# Reading a nanobody interface on translation initiation factor 2 subunit beta

A glycine, the one residue without a side chain, sits just past the end of a helix at this site, leaving room for a binder to approach the backbone. It belongs to translation initiation factor 2 subunit beta from an unclassified Candidatus Bathyarchaeota archaeon, and the sequence may represent one domain. All structures and outcomes here are computed estimates that experiments would have to confirm.

Target: MLNLEDWAHLKELPYSLLDKVKYLLSPQYFPEEPMASSSYEEMLRRALTLLPKKPVKSERFMIPSADTVIVGNRTIIRNFKTIASTLNRKPEHLLRFLCKEAGSAGSLRDDMAEIHGKFSRSQVNRFIRRYVQSYVICPVCKRPDTHLEKHERILYIVCDACGARSPVITR

Starting nanobody: EVQLVESGGGLVQAGGSLRLSCVASGIIISSHNMAWYRQPPGNERDWVATITSDGTNYADSVKGRFTVSRDNAKNTLYLQMNSLEPEDTATYYCWDAYNMIWGQGTLVTVSS

This is the structural model for those sequences.
């Protein structure tokens, strides 16, 4: 199990490495400046700032890629809470599913998840895609704007877009 | 009711071998991803090995020495432990990831 110092250290590594890379690429480390690359990156960043703030997931659903780090015999997903919130699901429910797919136990710490065993980013992303297909996508209209309801031991996907109530087969 | 029962533990000399069994009831193990853990005396539970439909995965300290397998006809998970070392002394637990259930454990003692 990772200690508290390891967890704190992992949290200091943000999703975007762009700002960290720019600091390391500053004149104090790399005196030479490639003008075209820097200019393009600044224009792209400004354009992204001007995009609408509405979540793309409500209009165009995209599953965030897992930011996965292997430490010893553990797999750490650093953006776990962000993934869960993007899917509109409780982190505990998502973690339970990932642990089932991995065949191992796991835990939540702050914004991150730990799963026992060594899993690549692609393996973790595959587990997340299975979760989305099983618990998030409405079987009728294929939109991800759904929530879960449990009634008499049966779990239902309830679609906020089309109103369908579809049973989920839980194992 | 889901239940996991481990057996096959005991005292063994360093360099020896043991095979642990985990008999499951209330589930069909062929449809579940499962793992072995161990708890050394005075320490926390450590992951040992996992078996899934995608294959097997092992902790670094046991890779090449331990093999996880299952017999679906007997609804039993196995852990074959070879080249045992005193550091392998622990209570070994079976884990069903689907139900998040532990077995009661079986003690393995490896004497030097």
């Amino acid at each position: 199990m990772l200690n508290l110092e390891d967890w704190a250290h992992l949290k200091e590594l943000p999703y975007s490495l762009l700002d960290k890379v720019k600091y390391l690429l500053s004149p104090q480390y790399f005196p030479e400046e490639p003008m075209a690359s820097s200019s393009y990156e600044e224009m792209l960043r400004r354009a992204l700032t001007l995009l609408p703030k509405k979540p793309v997931k409500s209009e165009r659903f995209m599953i965030p890629s897992a930011d996965t780090v292997i430490v010893g015999n553990r797999t750490i997903i650093r953006n776990f809470k962000t993934i869960a919130s993007t899917l509109n699901r409780k982190p505990e429910h998502l973690l339970r599913f990932l642990c089932k797919e991995a065949g191992s136990a796991g835990s939540l710490r702050d914004d991150m998840a730990e799963i026992h065993g060594k899993f690549s980013r692609s393996q973790v992303n595959r587990f997340i895609r299975r979760y989305v297909q099983s618990y998030v996508i409405c079987p009728v209209c294929k939109r991800p704007d759904t929530h879960l309801e449990k009634h008499e031991r049966i779990l239902y996907i309830v679609c906020d877009a089309c109103g369908a109530r579809s049973p989920v087969i839980t194992r | 009711e889901v239940q996991l029962v481990e057996s096959g533990g005991g005292l063994v000399q360093a360099g020896g071998s043991l095979r642990l069994s985990c008999v499951a009831s209330g589930i069909i193990i062929s449809s579940h991803n499962m793992a072995w853990y161990r708890q050394p005396p005075g320490n926390e539970r450590d992951w040992v090995a996992t078996i899934t439909s995608d294959g097997t995965n092992y902790a670094d300290s046991v890779k090449g020495r331990f093999t996880v397998s299952r017999d679906n006809a007997k609804n039993t998970l196995y852990l074959q432990m070879n080249s045992l070392e005193p550091e392998d002394t622990a209570t070994y637990y079976c884990w069903d990831a689907y139900n998040m259930i532990w077995g009661q454990g079986t003690l393995v003692t490896v004497s030097s």

Numbering is sequential along each chain, with no antibody scheme applied. The glycine is target G103. Replacements are always in the binder, mostly in or beside its recognition loops, CDR1 to CDR3. Each candidate is compared with the baseline, the best design so far.

## T52S/A97V/Y98F

What does T52S/A97V/Y98F do to the starting design?

Prediction: A large loss, with no reliable pose. CDR3's A97 rests against target G103, where valine may be too bulky. Phenylalanine lacks the hydroxyl that Y98 can offer the backbone of target R171, while CDR2's T52 has only marginal contacts to lose. No single replacement can be blamed.

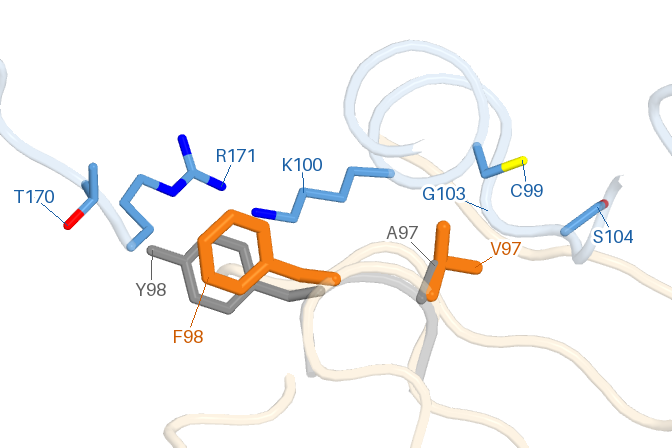
A97V/Y98F laid onto the baseline pose near target K100, G103 and R171, with old side chains gray, new ones orange and target residues blue. In every panel, a dashed line is a polar contact in that particular model; only those that persist from model to model count as bonds in the text.

## M34F/A35P/Y98F

How does M34F/A35P/Y98F fare?

Prediction: It is a much poorer predicted binder and cannot be placed confidently. CDR1's M34 and A35 only graze target G103, so a ring and a proline may do more to disturb the nanobody's fold. Y98F again comes with other changes, leaving its own effect unknown.

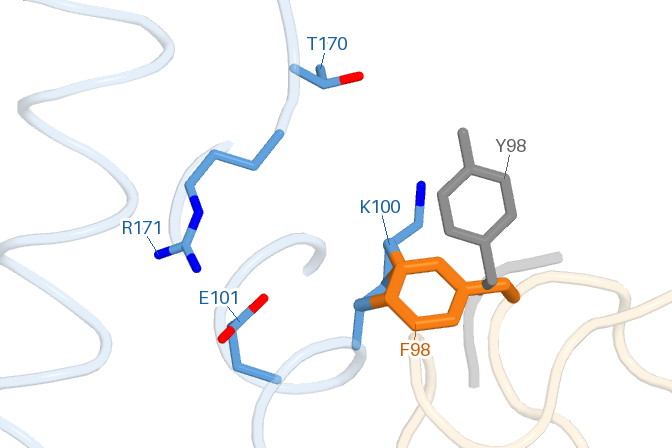
Y98F near target K100 and R171.

## T50I/A59N/Y98T

What follows from T50I/A59N/Y98T?

Prediction: A gain, making this the baseline. In CDR2, I50 trades a hydrogen bond to target S104 for packing. N59's amide hydrogen-bonds to target N73, which alanine hardly reaches. T98 stays against target K100 but gives up R171. Framework D46 and W47 also gain polar contacts with target R74 and N73. The credit belongs to the combination.

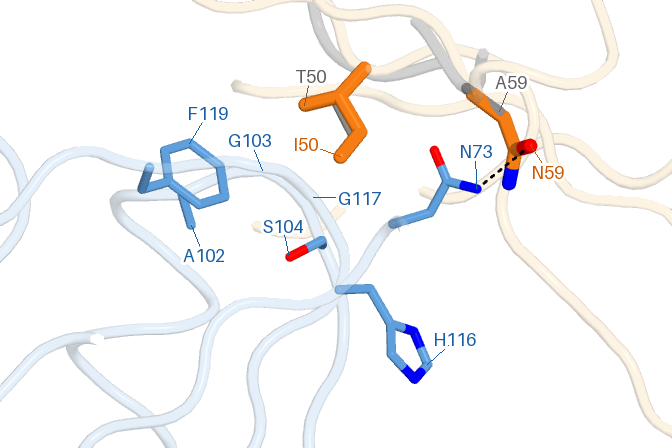
T50I/A59N near target N73, G103 and S104.

## N33Y/N59Y/A97I

Does N33Y/N59Y/A97I help or hurt?

Prediction: The loss is large, and the pose becomes uncertain. CDR1's N33 hydrogen-bonds to the backbone of target K100 and E101, and N59 to target N73. Tyrosines probably cannot reproduce these short-reach bonds, and isoleucine may crowd target G103.

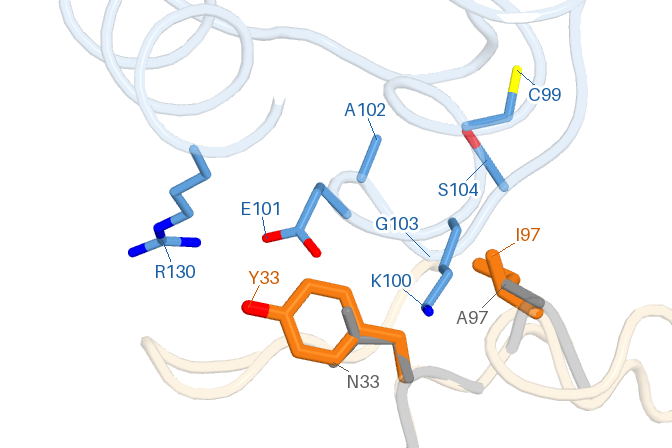
N33Y/A97I laid onto the baseline pose near target K100, E101 and G103.

## M100D

What happens with M100D alone?

Prediction: Predicted binding falls sharply, leaving no dependable pose. The binder's M100, in CDR3, lies against target R96. Aspartate might seem a natural partner for arginine, but the result suggests that methionine's length and nonpolar surface matter more here.

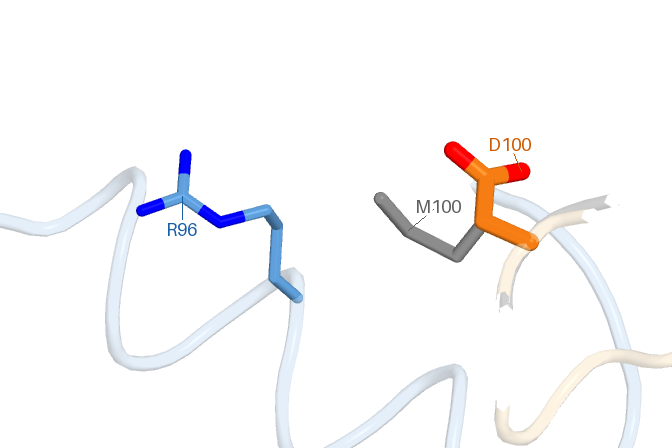
M100D laid onto the baseline pose beside target R96.

## D54G/W95S/A97N

How does D54G/W95S/A97N compare?

Prediction: This candidate is a far poorer predicted binder, without a trustworthy placement. Glycine removes CDR2's salt bridge to target R126. Serine cannot cover target S104 and A105 as CDR3's W95 does, and asparagine adds polar bulk beside target G103. Any of these could contribute.

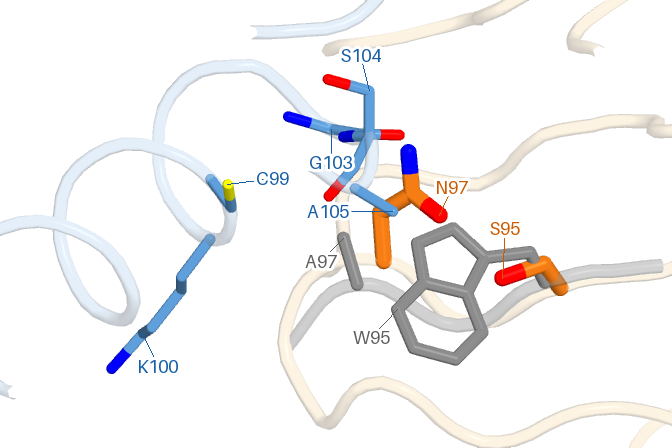
W95S/A97N laid onto the baseline pose near target G103, S104 and A105.

## H32E/T52R/W95S

What is the effect of H32E/T52R/W95S?

Prediction: A steep loss, with the complex unresolved. CDR1's H32 has no lasting target contact, while arginine at 52 may be too long to fit beside target E101 through G103. Removing W95's ring is again a suspect, though it is not isolated.

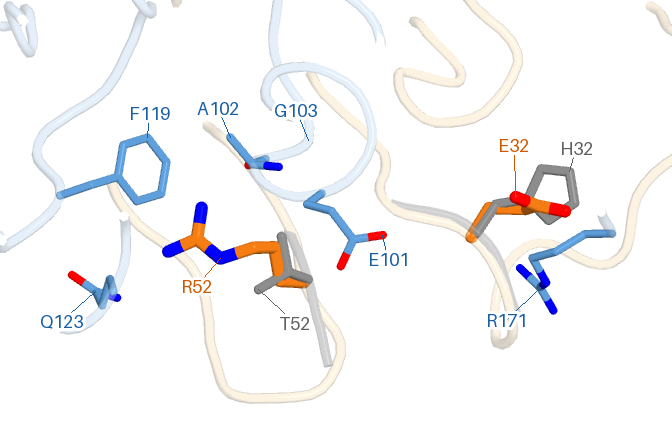
H32E/T52R laid onto the baseline pose near target E101, A102 and R171.

## I50W/W95Q/T98K

Where does I50W/W95Q/T98K leave the design?

Prediction: Far below the baseline in predicted binding, and lacking a credible pose. Tryptophan may overfill I50's space against target G103 and S104. Glutamine removes the broad ring at 95, and lysine at 98 brings a like charge toward target K100.

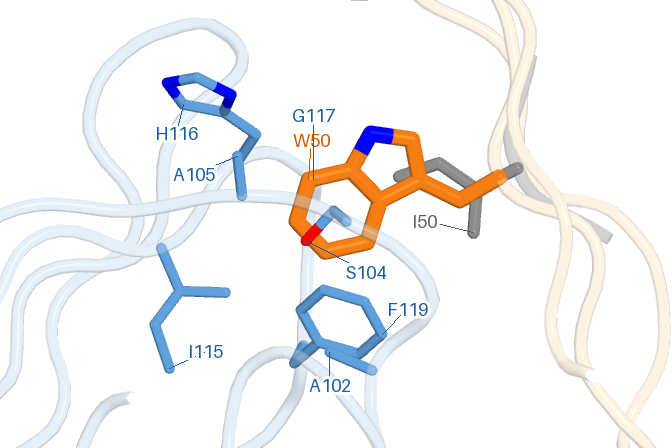
I50W laid onto the baseline pose near target S104, H116 and F119.

## T98E

What does T98E do by itself?

Prediction: It brings a large loss, and no pose is well supported. T98 sits against target K100, whose positive charge should suit glutamate. The contacts do not explain the result.

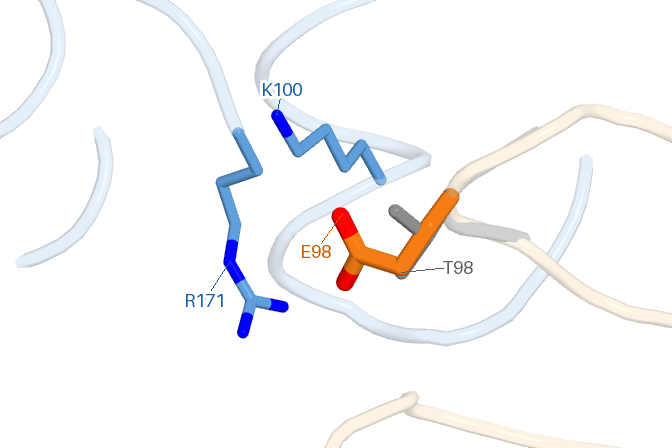
T98E laid onto the baseline pose near target K100 and R171.

## I50T/T52N/T98E

What about I50T/T52N/T98E?

Prediction: This is a better predicted binder and becomes the baseline. T50 restores the hydrogen bond to target S104. N52 reaches the backbone of target A102 with a hydrogen bond that threonine does not make. E98 only brushes target K100 and R171. Binder D54 gains a bond to target Q123, although D46, W47 and W95 lose polar contacts.

Since T98E alone gives a loss, the CDR2 pair evidently changes how well it is tolerated. The roles of positions 50 and 52 cannot be separated.

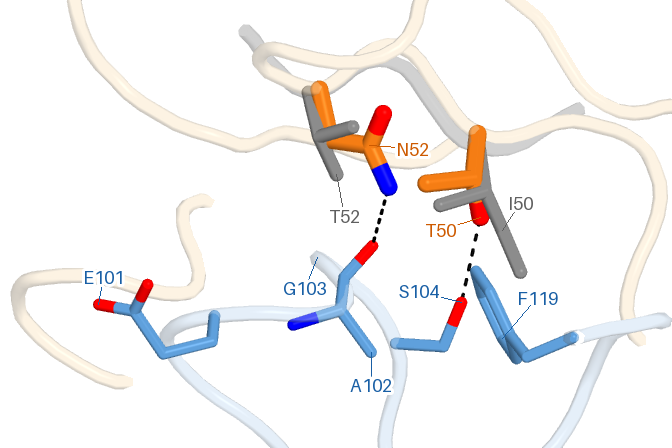
I50T/T52N near target A102, G103 and S104, with the previous binder laid onto the new pose.

## N59I

How does N59I affect predicted binding?

Prediction: It produces a loss. Isoleucine still touches target N73 but cannot hydrogen-bond to it, and the backbone of binder D60 loses its bond to N73 too. New salt bridges from binder D46 and E98 do not compensate, suggesting that N73 prefers a polar partner.

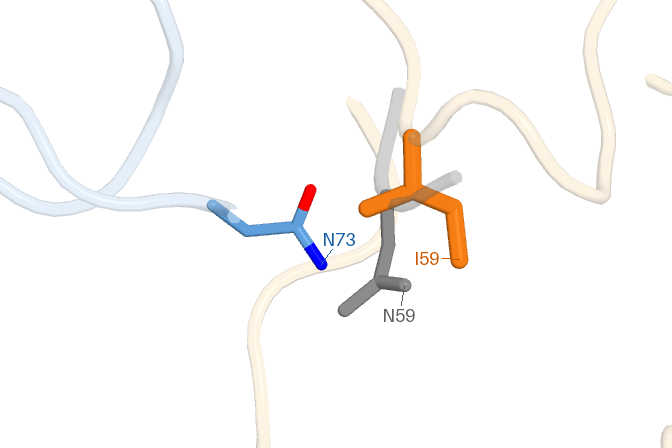
N59I beside target N73.

## N33L/M34K/N59D

What comes of N33L/M34K/N59D?

Prediction: A large loss. Leucine at 33 gives up the bonds to the backbone of target K100 and E101, and K34 recovers only the K100 contact. D59 keeps the hydrogen bond to target N73, while binder D54 loses target Q123. N33L is a plausible cause, but the replacements are not separated.

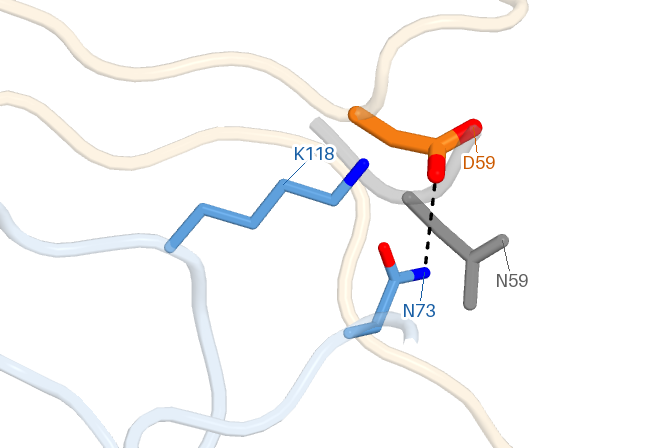
N59D near target N73 and K118.

## N57Y

How does the design respond to N57Y?

Prediction: With a gain, so Y57 enters the baseline. This CDR2 position gives up its contacts with target K118, including a backbone hydrogen bond. Instead it packs against target F119 and hydrogen-bonds to Q123, a pairing that suits tyrosine's ring and hydroxyl. Binder E98 also forms a salt bridge with target K100, and W95 settles against target G103.

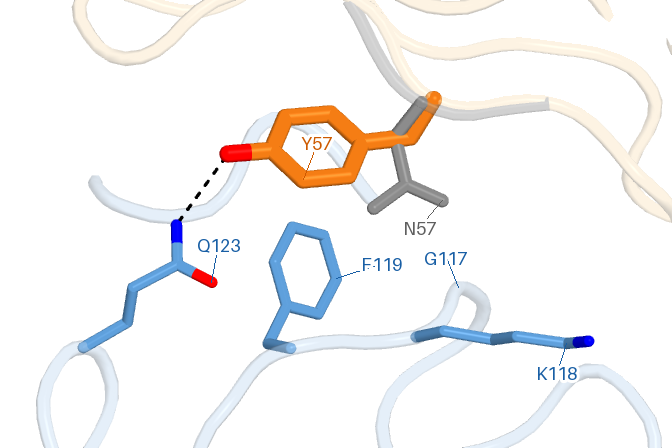
N57Y near target K118, F119 and Q123.

## M34A/D54H/Y58L

Is M34A/D54H/Y58L a gain or a loss?

Prediction: A large predicted loss, accompanied by a shifted pose. H54 hydrogen-bonds to target R126 and lies against R126 and F127, but aspartate's salt bridge and its bond to target Q123 are gone. M34 and Y58 have little target contact, so shrinking them may instead weaken support for the loops.

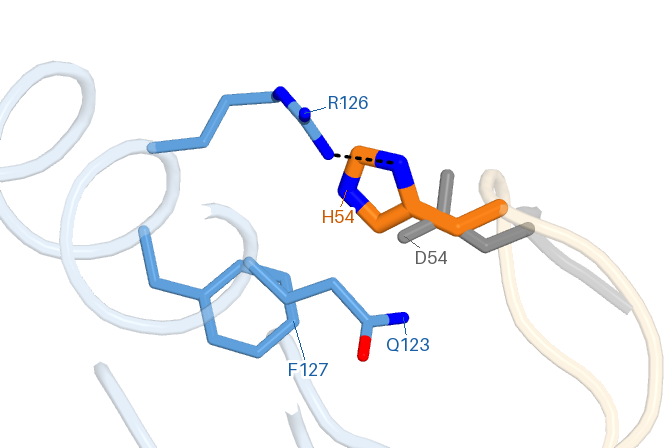
D54H near target Q123, R126 and F127.

## A35D/D54L/E98L

What results from A35D/D54L/E98L?

Prediction: The candidate is a much poorer predicted binder, with no settled pose. The leucines remove the acidic partners of target R126 and K100. Aspartate at 35 may also bury a charge near target G103.

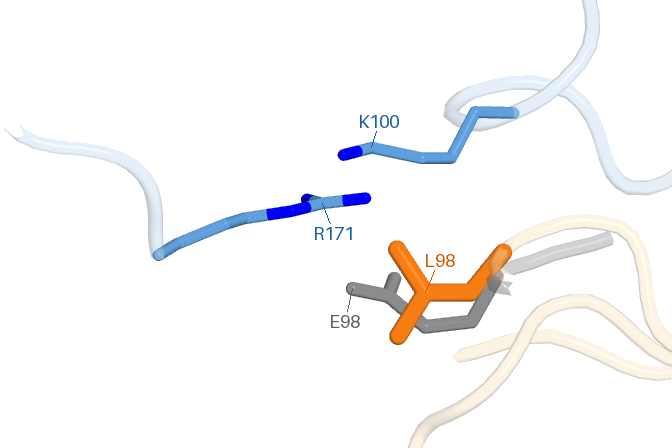
E98L laid onto the baseline pose near target K100 and R171.

## T50Y/D54K/E98Q

How does T50Y/D54K/E98Q perform?

Prediction: It suffers a heavy loss, and its placement is unreliable. Tyrosine may crowd target G103 and S104. Lysine at 54 would face the positive charge of target R126, and glutamine cannot keep the salt bridge to target K100.

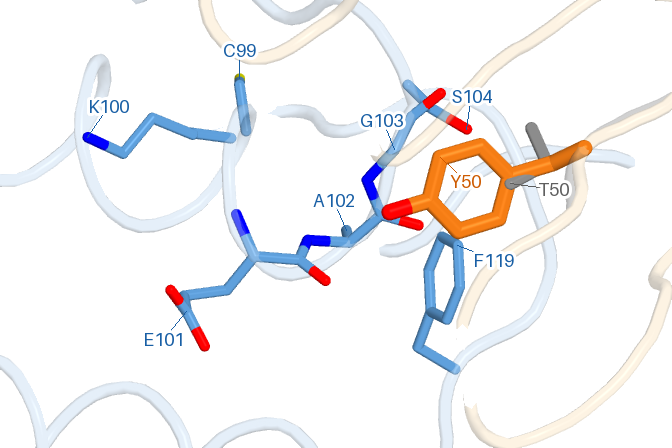
T50Y laid onto the baseline pose near target A102, G103 and S104.

## The final design

The best design is the N57Y candidate, which carries T52N/N57Y/A59N/Y98E relative to the start, with position 50 back at threonine. It is a far better predicted binder than the starting nanobody, and its interface is modelled with confidence.

Final nanobody: EVQLVESGGGLVQAGGSLRLSCVASGIIISSHNMAWYRQPPGNERDWVATINSDGTYYNDSVKGRFTVSRDNAKNTLYLQMNSLEPEDTATYYCWDAENMIWGQGTLVTVSS

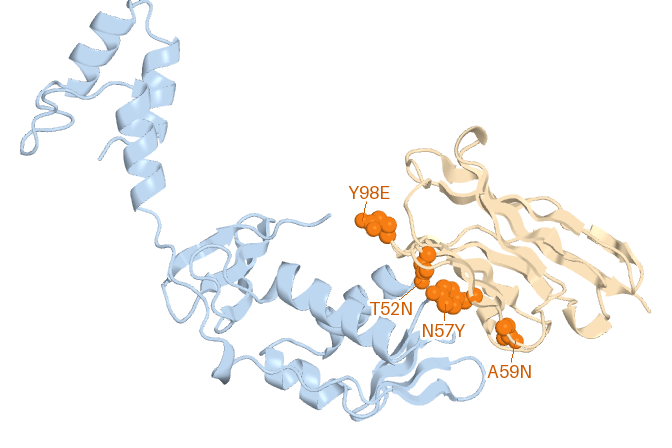
The whole final complex, with the target pale blue, the binder pale orange and side chains that differ from the start shown as orange spheres.

## What this target wants

Around the target's K100 to A105 stretch, the predictions favor compact side chains: N33 and N52 to bond with backbone, T50 to bond with S104, and A97 against G103. Binder W95 supplies a broad covering ring. Framework Y37 and W47 meet target H116, and D60 pairs with target K118, though none of these framework residues is varied.

Single replacements give the clearest evidence. They favor tyrosine at 57 for target F119 and Q123, asparagine over isoleucine at 59 for target N73, and methionine over aspartate at 100 for target R96. The acids D54 and E98 pair with target R126 and K100, but E98 is favored only alongside T50 and N52.

With less certainty, because these changes come in groups, the predictions argue against large rings at 50, extra bulk at 97, and giving up N33, D54 or W95. They also caution against relying on opposite charges alone: an acid placed beside a basic target residue can still bring a large predicted loss.